User: The target is a DUF2141 domain-containing protein from an unclassified Ideonella, possibly just one domain of it.

Target sequence: MPPRFSLPLLPATLLAAALAGPACAATLTIEVQQVATAQGNLMVAIYDQADQWLKTPLRGLRQAAVAGTMTLQVPDMPEGDYAVSLFLDRNGNGKLDTNPLGMPTEPYAFSNDAAGAYGPPRYEQARFSVQGDTRAVIHLP

Starting design, a 79-residue minibinder: DNEDKELSEKEYEILLAILKDMIDTMEKNGLMGPKMLKMLKEIYELVKRRASGREVRKNLRKFMKILKKNKKIYERMNQ

In silico complex, binder last:
């Protein structure tokens, strides 16, 4: 007689995870609000090292833009500290567009809605912890 | 390299037009930080009141130095 989704399986799975030692994995949900257009792609970069902030991301994500609120799910994230940068690539070229002076002309945002006084924030301003399934809410300007 | 060279009235008007366009761009996109926007608005006011060429150039170089530093960061973020 095959059991329905058995309760013993869930306790065994949870116990095994608790006894397995380091590196519990979590789902990071990135919720992006105030997306002004459905045109183009939302480009997301996830960083896990302070000395690599805005240089080399751990992971890059791209999702077709949806006006209003967008959600991106990032499974299998080790527990630890991360920071996120994102921009709306309205023309779909995969790049942050700038004018001839090098001023960005596309919306940009960072985790914790962090902002620097004279430009991008420091890693510590954008840093957040993933300890189990975590939701990060970011607003586009 | 003559920082004390006077700006002509035509040069003041051209600078005001350029600075206003830059301010509008920063306000629309919100990407450069509030002190960067404040600095640009202060330069606009210097030019509007016909501050000396030396004072205008000094502040523009300070702004452009920060912009150049940020440009490298923005270019890396595309990688």

How does the design sit on the target?

Model: All structures and binding effects here come from prediction, not laboratory measurement. Three binder helices meet a site made mostly of loops. In helix 1, Met22, Thr25 and Met26 lie against the target's Met103, and Leu31 against its Pro104 and Tyr108. In helix 2, Lys35 and Met36 form backbone hydrogen bonds with the target's Ala117 and rest on its Tyr118. Helix 3 runs from Ile66 on that same tyrosine, past the target's Pro120 and Leu54, to Asn78 at its Lys95 and Leu96.

User: What happens to binding if we go with Leu31→Met?

Model: Predicted binding is roughly unchanged. This helix 1 position trades packing on the target's Pro104 and Tyr108 for a backbone hydrogen bond to Tyr108. The binder's Asn29 and Tyr74 also gain hydrogen bonds, with no net benefit. The starting design remains the current lead.

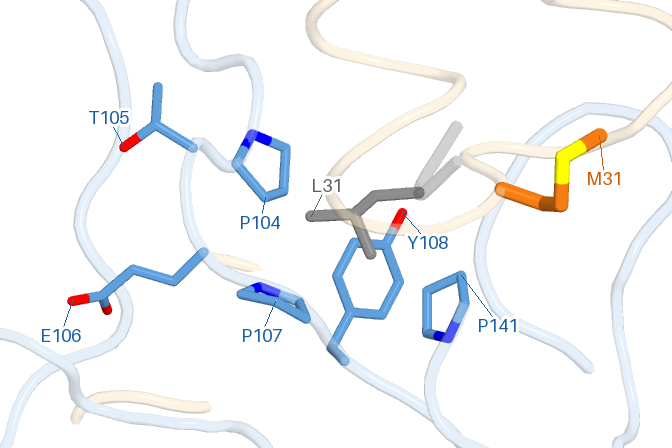
Leu31→Met near the target's Pro104 and Tyr108, with the old side chain gray, the new one orange and target residues blue. The close-ups each come from a single predicted structure, whose polar contacts are dashed; only those that persist from model to model count as bonds in the text.

User: Is a candidate with Met32→Gly and Met39→Phe worth synthesizing for tighter binding?

Model: Probably not; computed binding looks unchanged, so neither is kept. Gly32 gives up methionine's packing on the target's Pro104, but its backbone still bonds to Gly119 and now also to Tyr108. In helix 2, Met39 only grazes the target's Tyr118, and Phe39 finds no lasting contact.

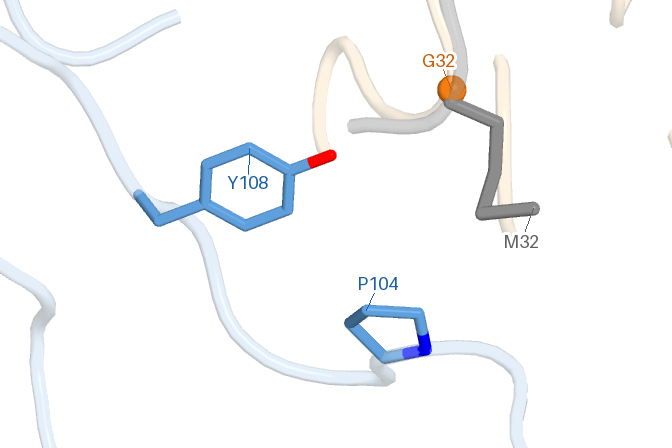
Met32→Gly beside the target's Pro104 and Tyr108.

User: Following Met36→Ile, how does the binder compare with the current lead?

Model: It is predicted to bind comparably, and Met36 stays. Isoleucine, also hydrophobic, preserves the packing on the target's Tyr118 and the backbone bond to Ala117. The binder's Tyr74 gains contact with the target's Tyr108, to no evident effect.

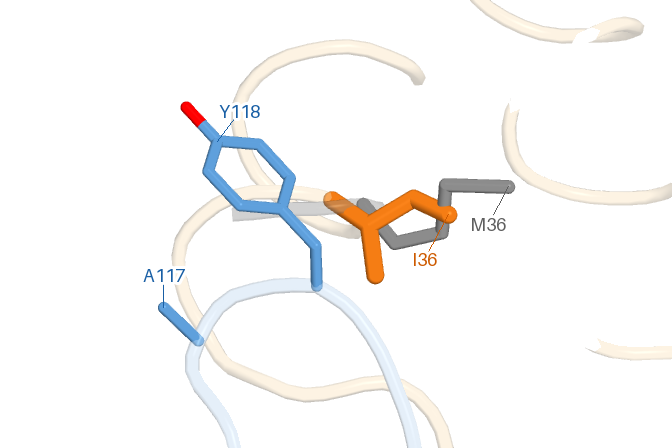
Met36→Ile with the target's Ala117 and Tyr118.

User: What does Lys35→Arg do to the strength of the complex?

Model: Nothing notable in the model, so lysine stays. Both residues pack on the target's Ala117 and Tyr118 and bond to Ala117 through the backbone. Either long, positively charged side chain seems able to do this job.

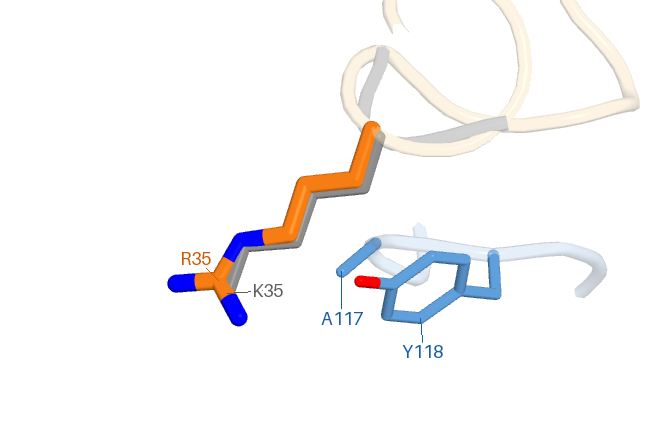
Lys35→Arg alongside the target's Ala117 and Tyr118.

User: What happens with Met36→Lys and Ile66→Pro together?

Model: Predicted binding gets far weaker, and the candidate is dropped. Both original residues rest on the target's Tyr118, but the mutant cannot be placed reliably enough to read its contacts. Lysine brings charge to a hydrophobic contact and proline may disrupt helix 3; either could be responsible.

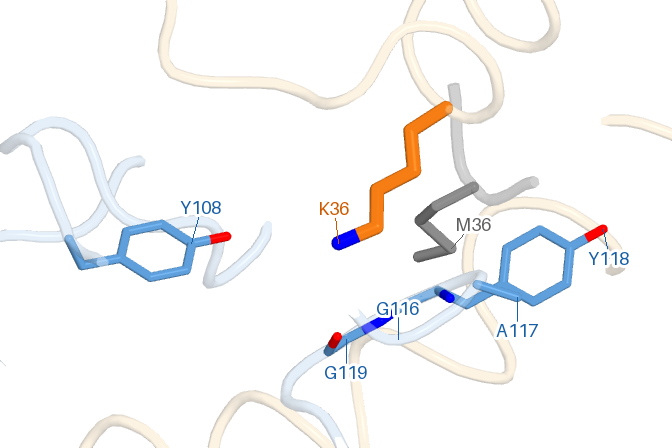
Met36→Lys near the target's Ala117, Tyr118 and Gly119.

User: Is Gly33→Asn with Lys71→Leu worth making?

Model: No, it is expected to bind worse, and its position on the target is uncertain. Gly33, in the loop between helices 1 and 2, skims the target's Gly116, Ala117 and Gly119, while Lys71 in helix 3 has no steady partner. Asparagine might alter the turn, but the mutations' effects cannot be separated.

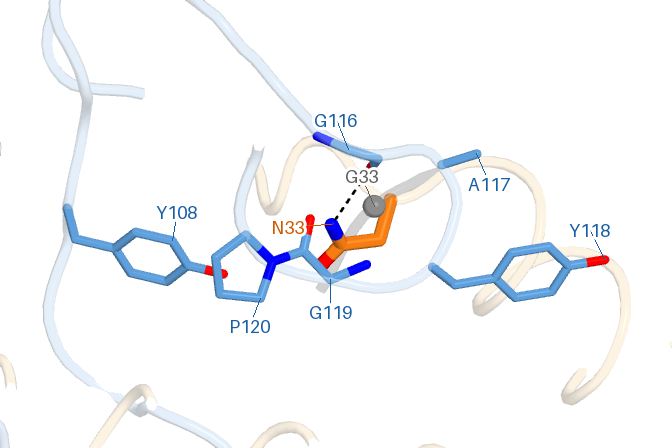
Gly33→Asn by the target's Gly116, Ala117 and Gly119.

User: After Met36→Leu, how does the binder compare?

Model: It is predicted to bind better and becomes the current lead. Leucine keeps the backbone bond to the target's Ala117 and the packing on Tyr118. Elsewhere, the binder's Asn29 and Tyr74 gain hydrogen bonds with the target's Tyr108, while Met32 loses its bond to Gly119. Tyr74 makes the same gain with isoleucine, so that alone cannot explain the result. Leucine may fit better by shape, being less floppy than methionine and more helix-friendly than isoleucine.

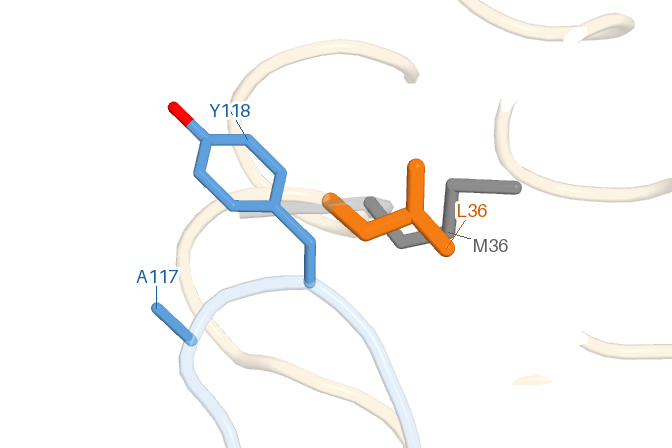
Met36→Leu with the target's Ala117 and Tyr118.

User: What does Gly33→Leu do to the complex?

Model: It weakens it in the prediction, so it is not adopted here. Leucine packs on the target's Tyr118 and Gly119, which glycine only brushes. However, the binder's Thr25 loses the target's Met103, and Asn29 loses Glu106 and its backbone bond to Tyr108. In this setting, the added bulk may displace helix 1.

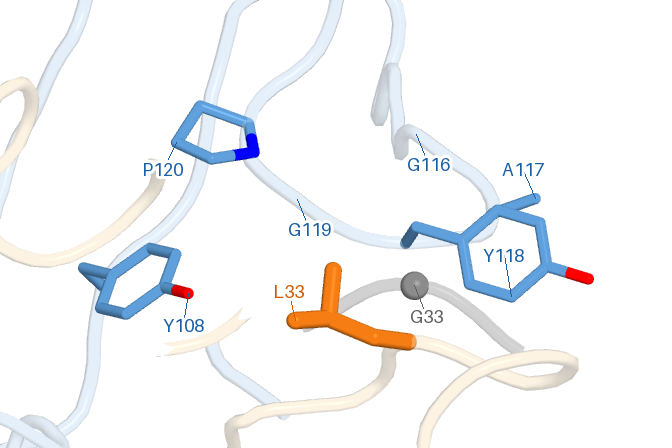
Gly33→Leu near the target's Tyr118 and Gly119.

User: What happens if we go with Leu67→Lys?

Model: Modelled binding gets weaker, and leucine stays. From helix 3, Leu67 packs on the target's Leu101 and Met103. Lysine exchanges that for a hydrogen bond to the Leu101 backbone, apparently poor compensation for uncovering a hydrophobic patch.

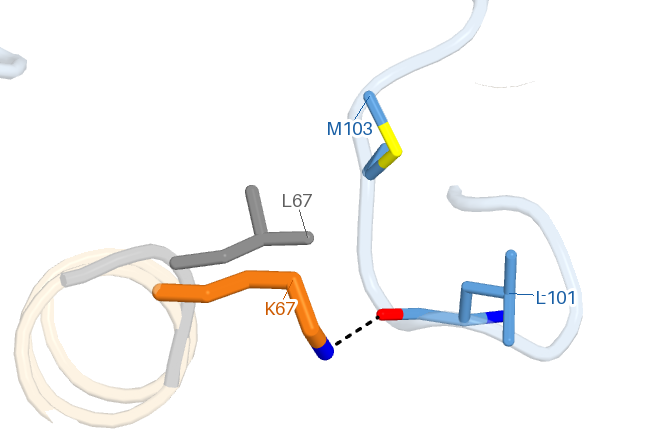
Leu67→Lys facing the target's Leu101 and Met103.

User: Is Asn70→His plus Ile73→Thr worth synthesizing?

Model: No, the prediction is that it binds worse. His70 packs on the target's Gly119 and Pro120 but lacks asparagine's hydrogen bond to the Tyr118 backbone. The smaller, more polar Thr73 keeps the target's Leu54 and loses Pro120. The binder's Asn29 and Leu67 also shed contacts, so several losses could contribute.

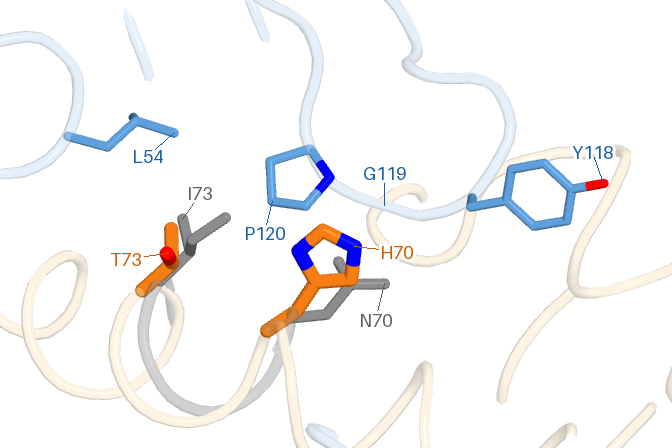
Asn70→His and Ile73→Thr among the target's Leu54, Tyr118, Gly119 and Pro120.

User: With Ile66→Leu and Asn70→Trp, how does it compare with the current lead?

Model: It is predicted to bind far worse, with no trustworthy placement, and is set aside. Both original residues contact the target's Tyr118. Tryptophan may be too large for the spot where asparagine reaches the backbone, though Leu66 could share the blame.

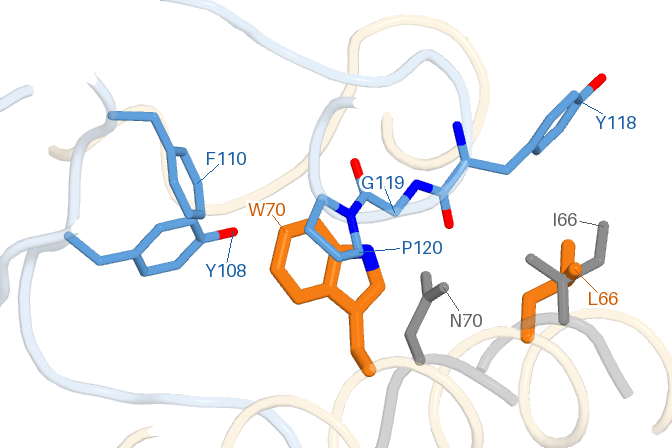
Asn70→Trp and Ile66→Leu near the target's Tyr118, Gly119 and Pro120.

User: What do Leu31→Ile and Met77→Lys do to the complex?

Model: They greatly weaken it in the model, and neither is kept. In the current lead, Leu31 lies on the target's Asp113 and Ala115, whereas Ile31 merely grazes Tyr108. Met77 in helix 3 packs on the target's Leu54 and Phe110, whereas Lys77 only brushes Lys55. A charge plausibly suits that hydrophobic surface poorly, but both positions lose packing.

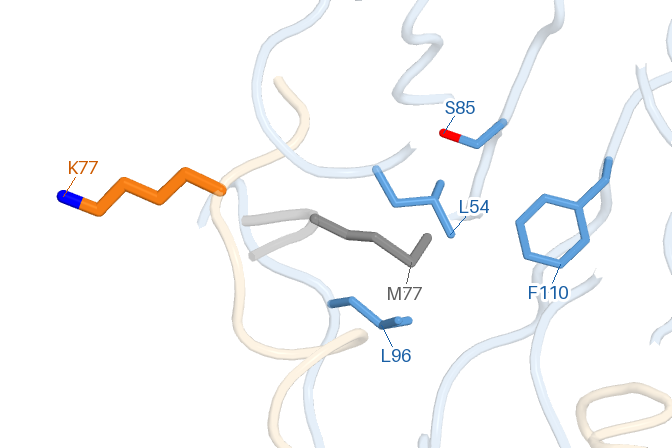
Met77→Lys near the target's Leu54, Leu96 and Phe110.

User: What happens to binding with Lys28→Leu and Asn78→Ser?

Model: It is predicted to improve, making this the current lead. Lys28 in helix 1 scarcely reaches the target's Pro141, and Leu28 has no steady contact. Ser78 keeps the hydrogen bond to the target's Leu96 backbone and the packing on Lys95, but no longer packs on Leu96. The binder's Asn29 shifts from Thr105 and Glu106 to pack on the target's Tyr108, and Leu31 gains Ala109. Helix 1 may be settling differently; the mutated residues' own contacts do not explain the gain.

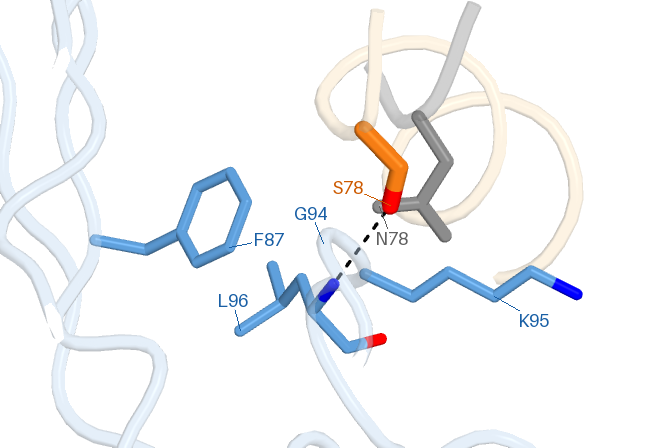
Asn78→Ser beside the target's Lys95 and Leu96.

User: Is Leu67→Met with Lys71→Arg worth making for tighter binding?

Model: Probably not; expected binding is about the same, so the current lead stands. Met67 remains on the target's Met103 but loses Leu101. Arg71 keeps lysine's contact with the target's Gly102 and adds a hydrogen bond to the Pro100 backbone, while the binder's Met77 loses Leu54. Gains and losses may cancel.

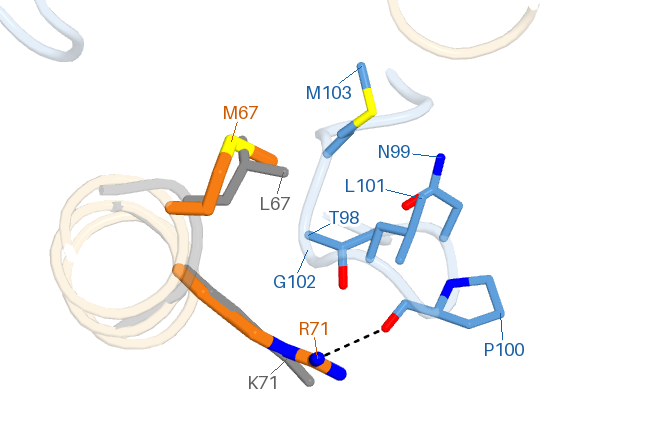
Lys71→Arg and Leu67→Met along the target's loop from Pro100 to Met103.

User: Following Leu31→Arg and Gly33→Leu, how does the binder compare?

Model: It binds better in the prediction and takes over as the current lead. Arg31 gives up leucine's packing on the target's Tyr108, Ala109, Ala115 and Pro141 for a hydrogen bond to the His139 backbone. Leu33 packs on the target's Gly119. The binder's Leu28 now lies on Thr105 and Glu106, and Asn29 bonds to the Glu106 backbone, while Met32 leaves Met103 and Pro104.

Gly33→Leu alone lowers predicted binding in the earlier design, so its effect seems to depend on its neighbours. Arg31 is never tried alone and cannot take sole credit.

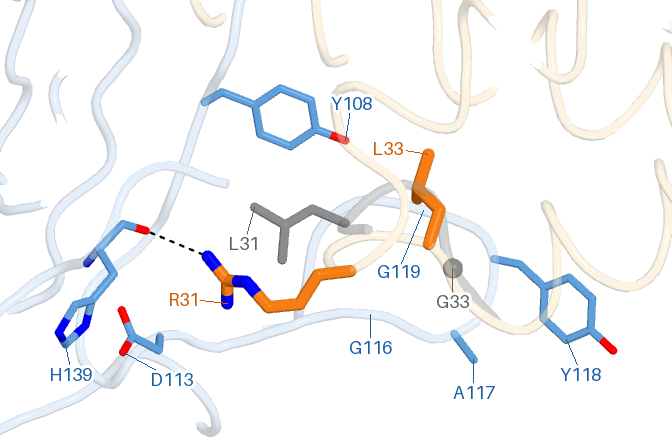
Leu31→Arg and Gly33→Leu with the target's Tyr108, Gly119 and His139.

User: What does Ser78→Gln do to the strength of the complex?

Model: Nothing notable is predicted, and serine stays. Glutamine restores packing on the target's Leu96 while keeping the Lys95 contact and the bond to Leu96's backbone. Asparagine, serine and glutamine all make that bond, and the extra packing seems to matter little.

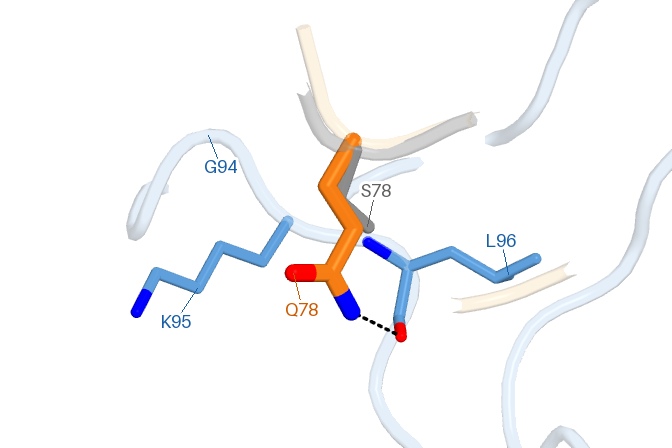
Ser78→Gln next to the target's Lys95 and Leu96.

User: What happens if we go with Ile66→Val and Arg76→Thr?

Model: Computed binding is roughly unchanged, so neither is carried forward. The smaller Val66 still rests on the target's Tyr118. Near the end of helix 3, Thr76 retains the hydrogen bond to the target's Leu54 backbone but loses arginine's packing on Lys55. The binder's Met77 gains a backbone bond to Leu54, which may compensate.

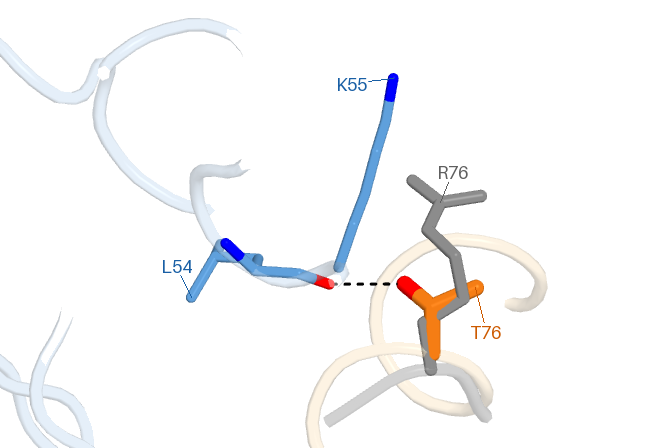
Arg76→Thr by the target's Leu54 and Lys55.

User: Which design comes out best overall?

Model: The one carrying Lys28→Leu, Leu31→Arg, Gly33→Leu, Met36→Leu and Asn78→Ser. It is predicted to bind far better than the start, with a confidently modelled interface.

Final sequence: DNEDKELSEKEYEILLAILKDMIDTMELNGRMLPKLLKMLKEIYELVKRRASGREVRKNLRKFMKILKKNKKIYERMSQ

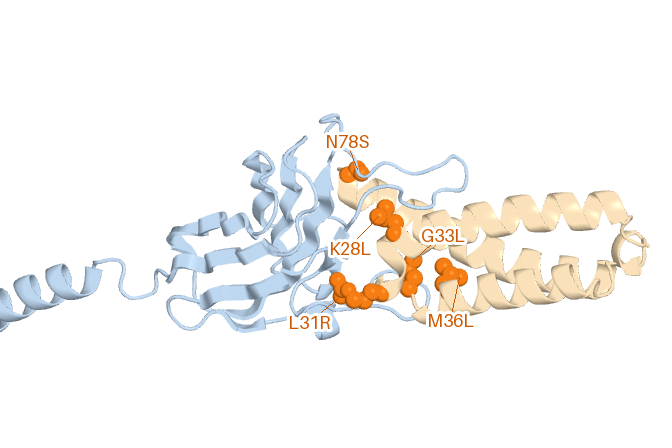
The final complex, with the target pale blue, the binder pale orange and side chains that differ from the start as orange spheres.

User: What does this target want from a binder?

Model: The predictions favor hydrophobic cover, backed by hydrogen bonds to the target's backbone. The binder's Met22, Met26 and Leu67 cover the target's Met103. Leu36, Met39 and Ile66 gather on its Tyr118, with leucine the best residue tried at 36. Met32, Ile73, Tyr74 and Met77 share the surface formed by its Leu54, Leu96, Tyr108, Phe110 and Pro120.

For hydrogen bonds, the models favor keeping the binder's backbone at 35 and 36 against the target's Ala117, a compact Asn70 reaching Tyr118, and a polar residue at 78 reaching Leu96. Asn29 and Arg31 add bonds from helix 1. Arg31 and Leu33 are best kept as a pair, alongside Leu28 and Ser78. Arginine at 35 and glutamine at 78 appear tolerated.

The predictions argue against lysine at 67 and against assuming that Leu33 helps alone. Less certainly, because these come paired with other mutations, they disfavor lysine at 36 or 77, proline at 66, and aromatic rings at 70.